The nanobody covers a largely hydrophobic, mostly helical surface of a phage associated protein from Neisseriaceae. Aliphatic and aromatic side chains make up much of this surface, with lysine and arginine among them.

Target sequence: MIKQFEIHGGVKKQLQAYLDAQNTDLKTAMDSEPLNREVAAIVHDGLPAMVKKIYSLEKMQKFFWEKKDLMVEFVAARLAAAEKKPKGSKNTNQKKR

Starting nanobody: QVQLVESGGGLVQAGGSLRLSCAASGFTISINFMWWYRQAPGKEREWVAAILVLADEIWYADSVKGRFTISRDNAKNTVYLQMNSLKPEDTAVYYCNVVPLFGFDEGLEYWGQGTQVTVSA

A model of the two together, with the target as the first chain:
């Protein structure tokens, strides 16, 4: 049987919930090493299983901290992006408009 | 729109070399995991090499370590697989694949049509 990467949804929601729980924005969170590590963990958990087998959480956390300004840029862009859906898109929280 | 186009396959004798190319469009290779896979007739598709350019990380399957080298040219948005010391067991269709580091709720898995590599004894 051909194995394909599994794609995990919900990373965007988990990140938003985490930032809300910490009562902070992304940039402030990413400037704090403990919070940066948790953001990296959320993103890592959403990666396909094959990727997680070869790219360890610890390496990703180190990368997220060492390049935190760049990581803020990429994560912020994805958090701001509208969800892709079939026709008849749902109304999400007021954030999308 | 995402597209991956593999090229560079062909027929080569054992011990020879080939260089495969994967030209990407619709996304930037530097922020994604770029993979080479292969599938031999009657076998499951298996990964061969991977690169995450932004983190300077490269991985190889044990069966190709020391013989294959993955590389990239960010300006051409292209990933390469240099295959040296080819063996008949390397005969397969080789595929390029992308896995987004920041795919989040927009998971994206895209494969090219592949390029045939045939290694004769």
């Amino acid at each position: 049987m051909i194995k394909q990467f599994e794609i995990h949804g919900g990373v965007k929601k988990q990140l938003q919930a985490y930032l809300d729980a910490q009562n902070t924005d992304l940039k402030t969170a990413m400037d704090s090493e403990p919070l940066n590590r948790e953001v990296a963990a959320i993103v890592h958990d959403g990666l396909p299983a094959m990727v997680k087998k070869i790219y360890s959480l610890e390496k990703m956390q180190k990368f997220f901290w060492e390049k935190k300004d760049l990581m803020v840029e990429f994560v912020a862009a994805r958090l701001a992006a509208a969800e892709k859906k079939p026709k008849g898109s749902k109304n999400t929280n007021q954030k999308k408009r | 729109q995402v597209q991956l186009v593999e090229s560079g396959g062909g027929l080569v004798q054992a011990g020879g070399s080939l260089r495969l190319s994967c030209a990407a469009s619709g996304f930037t290779i530097s922020i994604n995991f770029m993979w080479w896979y292969r599938q031999a007739p009657g076998k499951e598709r298996e990964w061969v090499a991977a690169i995450l350019v932004l983190a300077d990380e490269i991985w190889y399957a044990d069966s190709v370590k020391g013989r294959f080298t993955i590389s990239r040219d960010n300006a051409k948005n292209t990933v390469y697989l240099q295959m040296n010391s080819l063996k008949p067991e390397d005969t397969a269709v080789y595929y390029c694949n992308v896995v987004p580091l920041f795919g989040f709720d927009e998971g994206l898995e895209y494969w090219g049509q592949g390029t045939q590599v045939t290694v004769s004894a």

Numbering runs sequentially along each chain, without an antibody scheme. All structures and binding effects here are computed rather than measured. Each design is compared with the template, the best sequence up to that point.

## Design 1: positions 54 and 102

L54→I in CDR2 with F102→I in CDR3 is favored by the calculation. Binder I54 keeps target F63 but leaves L70. The smaller I102 gives up target M71 while retaining V43, F64, F74, V75 and a backbone hydrogen bond to R78, so this hydrophobic patch apparently needs no aromatic ring. The pose shifts, bringing binder L101 against target Y55 and binder F104 against target L79. Both replacements enter the template.

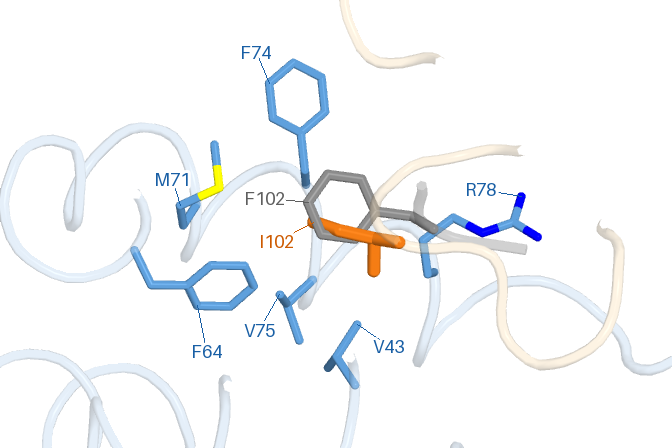
F102→I near target V43, M71, F74 and R78, with the old side chain gray, the new one orange and target residues blue. Throughout, dashed lines are the polar contacts of just the one model drawn; the text goes by what most predictions agree on, which may be fewer bonds.

## Design 2: positions 103, 106 and 108

The calculation disfavors G103→L, E106→G and L108→M, all in CDR3. In a shifted pose, L103 meets target P48 but lacks the glycine's backbone hydrogen bond to target R78, and G106 cannot form the glutamate's salt bridge to that arginine. Position 108 makes no lasting contact either way. Losing both polar links probably outweighs the new packing.

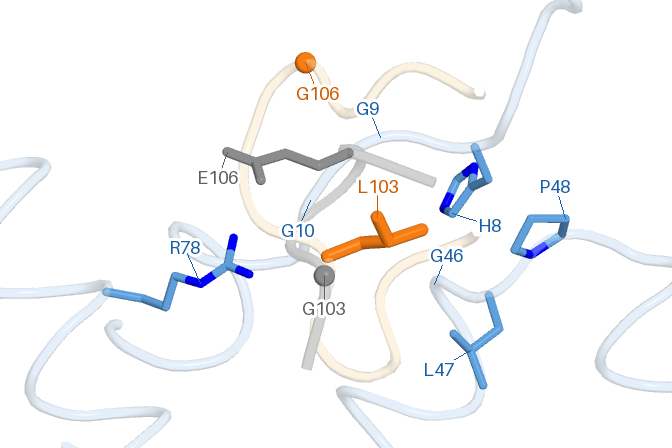
G103→L and E106→G with target G9, P48 and R78.

## Design 3: positions 54 and 107

I54→S in CDR2 with G107→L in CDR3 is strongly disfavored. The small, polar serine only grazes target F63, which isoleucine packs against. Neither residue at 107 holds a target contact, but binder G103 loses its hydrogen bond to target R78, perhaps because the loop needs glycine's flexibility.

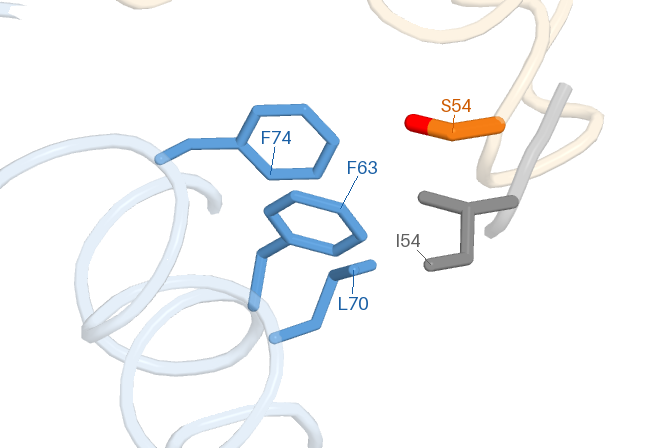
I54→S beside target F63, L70 and F74.

## Design 4: positions 35, 101 and 104

Combining W35→Y in CDR1 with L101→A and F104→M in CDR3 is heavily disfavored, and no reliable pose emerges. In the template, W35 covers target M50, V51 and I54; L101 meets target Y55, M60 and F63; and F104 lies against target V11, K12, L15, V43, R78 and L79. Reducing three hydrophobic side chains at once plausibly removes too much packing.

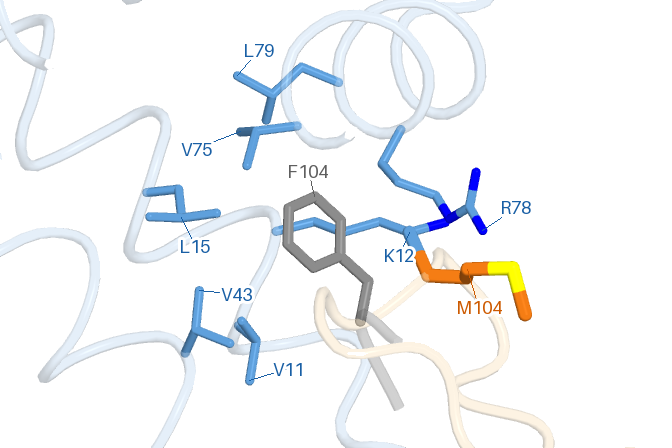
F104→M among target V11, K12, L15, R78 and L79.

## Design 5: positions 101 and 110

The CDR3 pair L101→S and Y110→R is sharply disfavored, leaving the binding mode uncertain. Y110 has no stable target contact to lose. The likelier cause is serine, which is too short and polar to replace leucine against target Y55, M60 and F63.

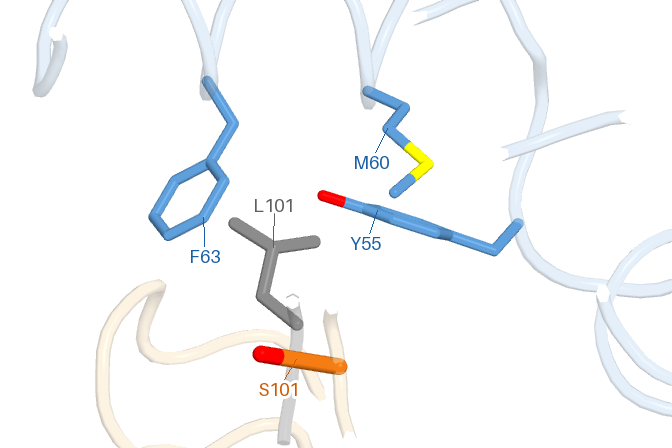
L101→S with target Y55, M60 and F63.

## Design 6: positions 31, 33 and 104

The calculation strongly disfavors I31→S and F33→D in CDR1 with F104→L in CDR3, and cannot place the binder with confidence. The template's I31 rests on target F74, and its F33 on target V51 and Y55. Aspartate would bring a charge to that hydrophobic surface, while leucine may fill the F104 site less fully.

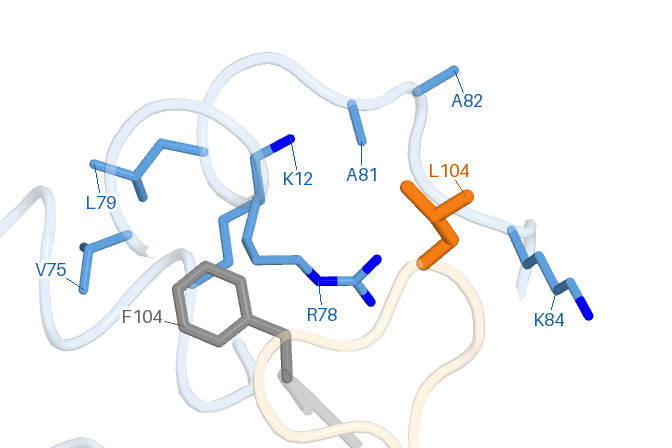
F104→L, overlaid on the template's pose, near target K12, V75, R78 and L79.

## Design 7: positions 50, 57 and 102

A50→R and E57→Y in CDR2, with I102→L in CDR3, are heavily disfavored and give no dependable pose. Tyrosine cannot keep E57's salt bridge to target K59, and arginine may crowd the spot where alanine just brushes target I54. Leucine preserves the hydrophobic character facing target V43, F74 and V75, making it the mildest change chemically.

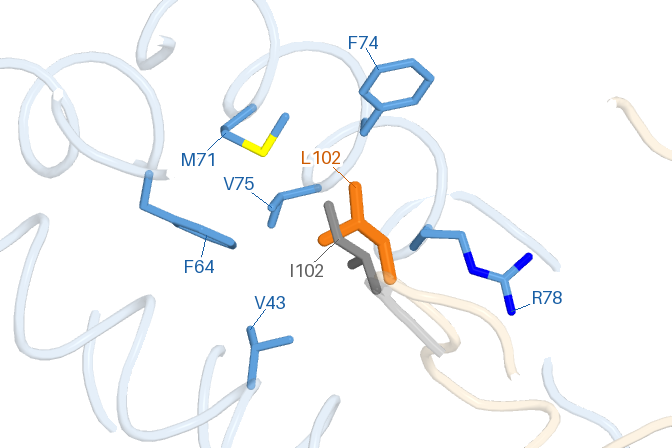
I102→L, overlaid on the template's pose, with target V43, F74, V75 and R78.

## Design 8: positions 99 and 104

V99→Y with F104→Q, both in CDR3, is disfavored by a wide margin. Tyrosine adds target M50 to valine's contacts with P48 and V51. The polar glutamine, however, leaves the phenylalanine's site and only skims target residues 5 to 8 and G46. As the pose moves, binder G103 and E106 both release target R78, suggesting that F104 helps anchor the loop.

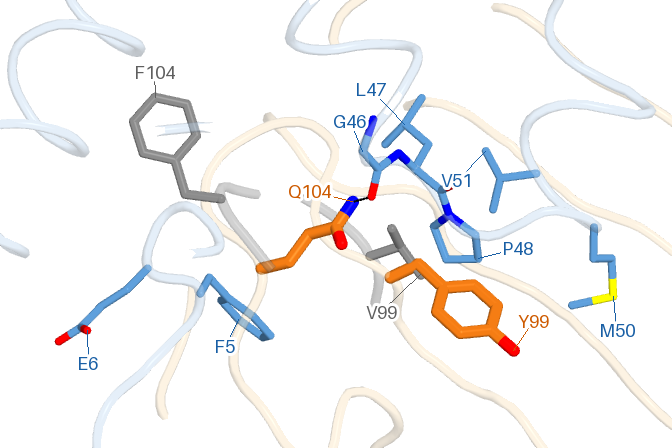
F104→Q and V99→Y with target F5, G46, P48, M50 and V51.

## Design 9: positions 31, 105 and 107

I31→S in CDR1, together with D105→Y and G107→R in CDR3, is disfavored. S31 still touches target F74, Y105 gains packing on target A82, and R107 forms a salt bridge with target E6. Yet the shifted pose separates binder L101 from target Y55 and breaks the hydrogen bond from binder G103 to target R78. The new contacts apparently do not compensate.

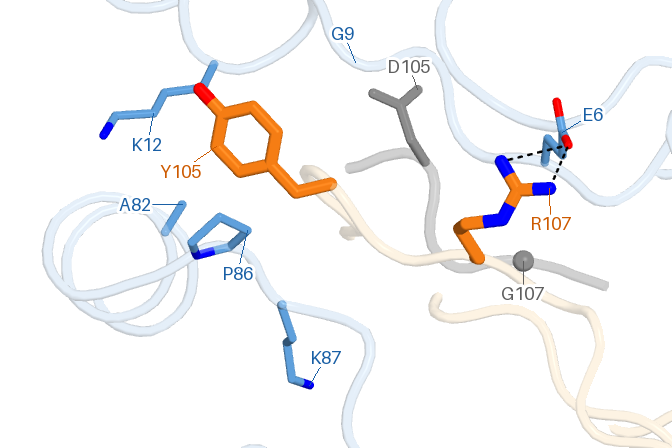
D105→Y and G107→R near target E6, K12 and A82, with the template overlaid on the new pose.

## Design 10: positions 104 and 107

The calculation disfavors F104→Y with G107→R in CDR3. Tyrosine adds only a hydroxyl, but the ring moves from the site around target V11, L15 and L79 to L47 and P48, possibly because that site accommodates a polar tip poorly. R107 scarcely reaches target H8, and binder E106 loses its salt bridge to target R78.

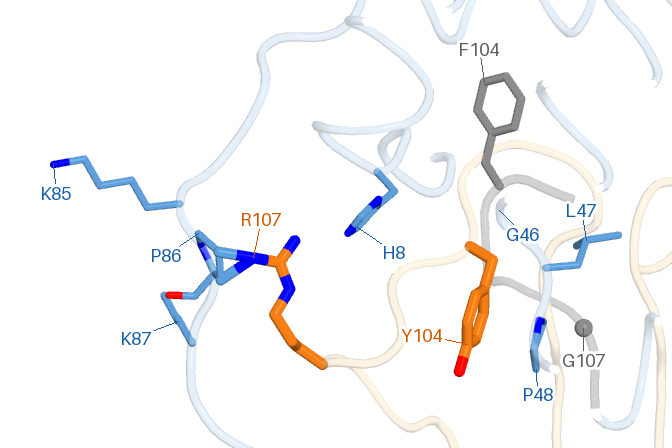
F104→Y and G107→R with target H8, L47 and P48.

## Design 11: positions 31, 101 and 107

I31→T in CDR1 with L101→I and G107→S in CDR3 is disfavored. Threonine keeps target F74, and position 107 remains without a steady partner. I101 holds target M60 but loses Y55 and F63, so branching nearer the backbone may limit its reach. Fresh contacts from binder W35 and Y37 to target F5 do not appear to offset this.

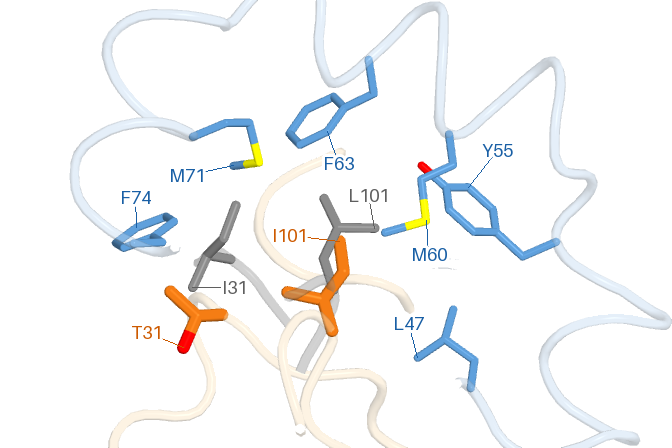
L101→I and I31→T with target Y55, M60, F63 and F74.

## Design 12: positions 52, 102 and 110

L52→F in CDR2, with I102→F and Y110→Q in CDR3, is disfavored by the calculation. F52 extends leucine's contact with target Y55 to F63, while Q110 stays clear of the target. The restored F102 gains target I7 but loses F64 and the backbone hydrogen bond to R78. Binder G103 also loses its bond to that arginine, suggesting that the bulkier ring unsettles the loop here.

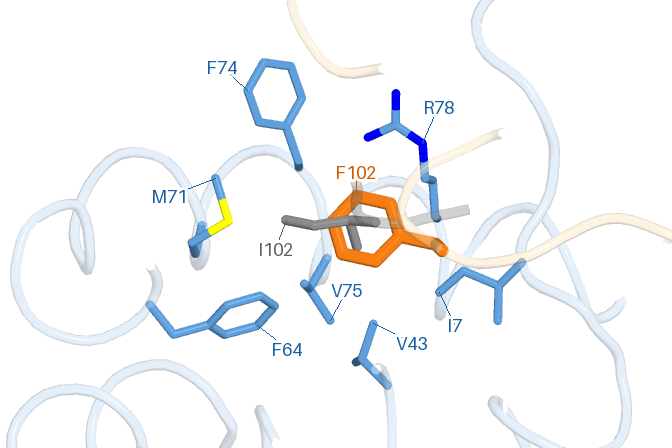
I102→F among target I7, V43, F64, F74 and R78.

## Design 13: positions 52, 100 and 102

L52→F in CDR2, with P100→M and I102→L in CDR3, is favored by the calculation. F52 again spans target Y55 and F63. L102 trades target F64 for M71 and preserves the backbone hydrogen bond to R78, although the pose shifts and binder L101 leaves target Y55. M100, like proline, hardly contacts target L47, so any effect may come through loop shape.

F52 and L102 each appeared in a disfavored design, which shows how much accompanying replacements matter. No single change can take the credit, and all three join the template.

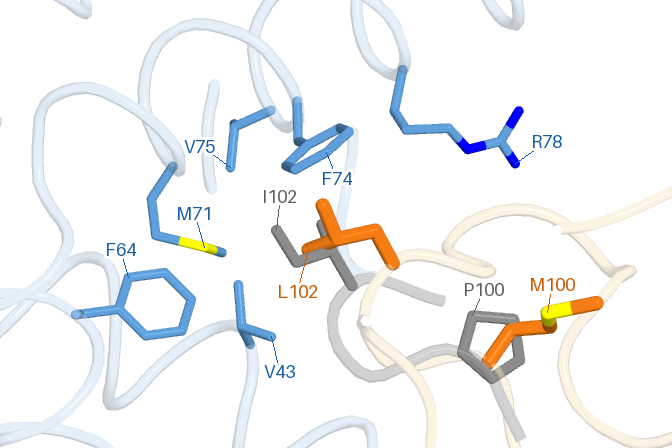
I102→L and P100→M with target V43, M71, F74, V75 and R78.

## Design 14: positions 59 and 104

W59→L in CDR2 with F104→K in CDR3 is strongly disfavored, with no trustworthy pose. Tryptophan packs against target I54 and Y55 and hydrogen-bonds to the I54 backbone, which a leucine side chain cannot do. Lysine would put a positive charge into a largely hydrophobic site flanked by target K12 and R78.

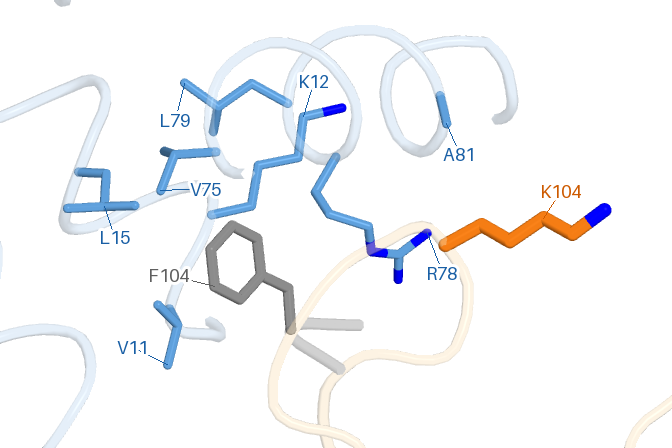
F104→K, overlaid on the template's pose, near target V11, K12, L15 and R78.

## Design 15: positions 31, 52 and 100

The calculation disfavors I31→N in CDR1 combined with the reversions F52→L in CDR2 and M100→P in CDR3. N31 keeps target F74 but loses M71, L52 gives up target F63, and P100 meets target F5. The shifted binder gains contacts near the target's N-terminus, but its L102 loses the hydrogen bond to target R78, apparently a poor exchange.

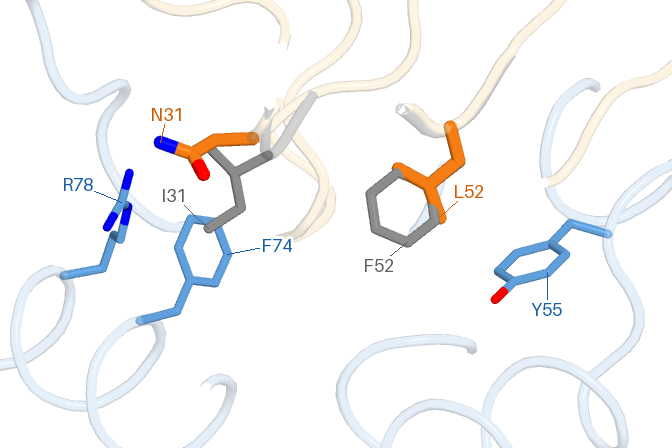
I31→N and F52→L with target Y55, F74 and R78, the template overlaid on the new pose.

## Design 16: positions 33 and 102

F33→Q in CDR1 with L102→K in CDR3 is heavily disfavored, and the pose is unresolved. Glutamine removes the ring lying against target V51 and Y55. Lysine would have to bury its charge among target V43, M71, F74 and V75, next to the like charge of R78.

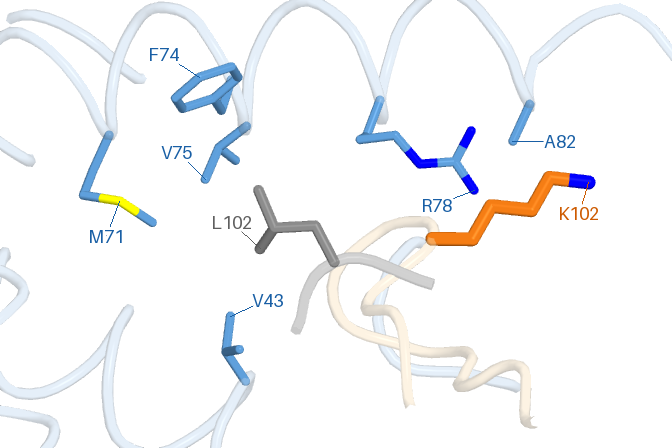
L102→K, overlaid on the template's pose, with target V43, M71, F74 and R78.

## Design 17: positions 59 and 105

W59→V in CDR2 with D105→W in CDR3 is strongly disfavored and yields no convincing pose. D105 makes only a glancing contact with target K12, though tryptophan's bulk could disturb the loop. Valine can supply neither W59's broad packing nor its hydrogen bond to target I54, echoing the leucine in design 14.

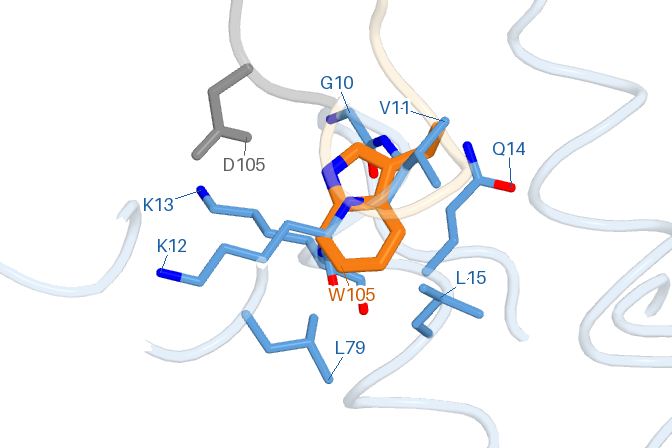
D105→W, overlaid on the template's pose, near target V11, K12 and L15.

## What the target asks of a binder

Design 13 is the best overall. It carries L52→F, L54→I, P100→M and F102→L, has a confidently predicted interface, and is strongly favored over the starting nanobody.

Final sequence: QVQLVESGGGLVQAGGSLRLSCAASGFTISINFMWWYRQAPGKEREWVAAIFVIADEIWYADSVKGRFTISRDNAKNTVYLQMNSLKPEDTAVYYCNVVMLLGFDEGLEYWGQGTQVTVSA

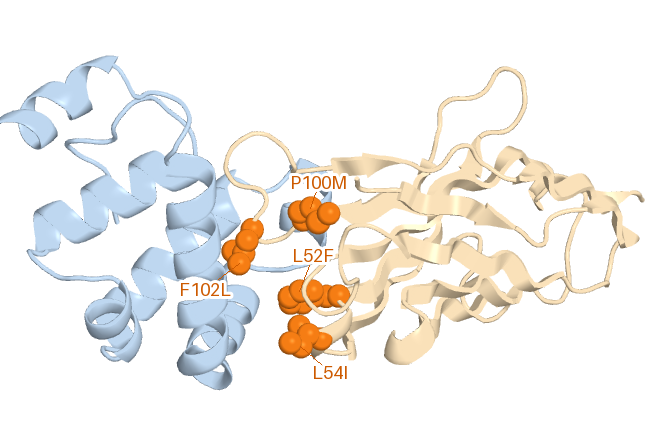
The final complex, with the target pale blue, the binder pale orange and side chains that differ from the start as orange spheres.

The predictions favor a hydrophobic CDR3: leucine at 101 against target V43 and M60, leucine or isoleucine at 102 against target F74 and V75, and phenylalanine at 104 against target V11, L15 and L79. In CDR1, binder I31 covers target M71 and F74, while the aromatic F33 and W35 cover target V51 and its neighbors. In CDR2, binder F52 and I54 pack on target F63.

The favored polar links are binder W59 to the target I54 backbone, binder E57 to target K59, and the CDR3 backbone to target R78. The calculations argue against small, polar or charged residues at the hydrophobic positions, against replacing binder W59, F104 or G107, and against new peripheral contacts that cost the hold on target R78. Because every design combines replacements, these preferences are inferences from combinations.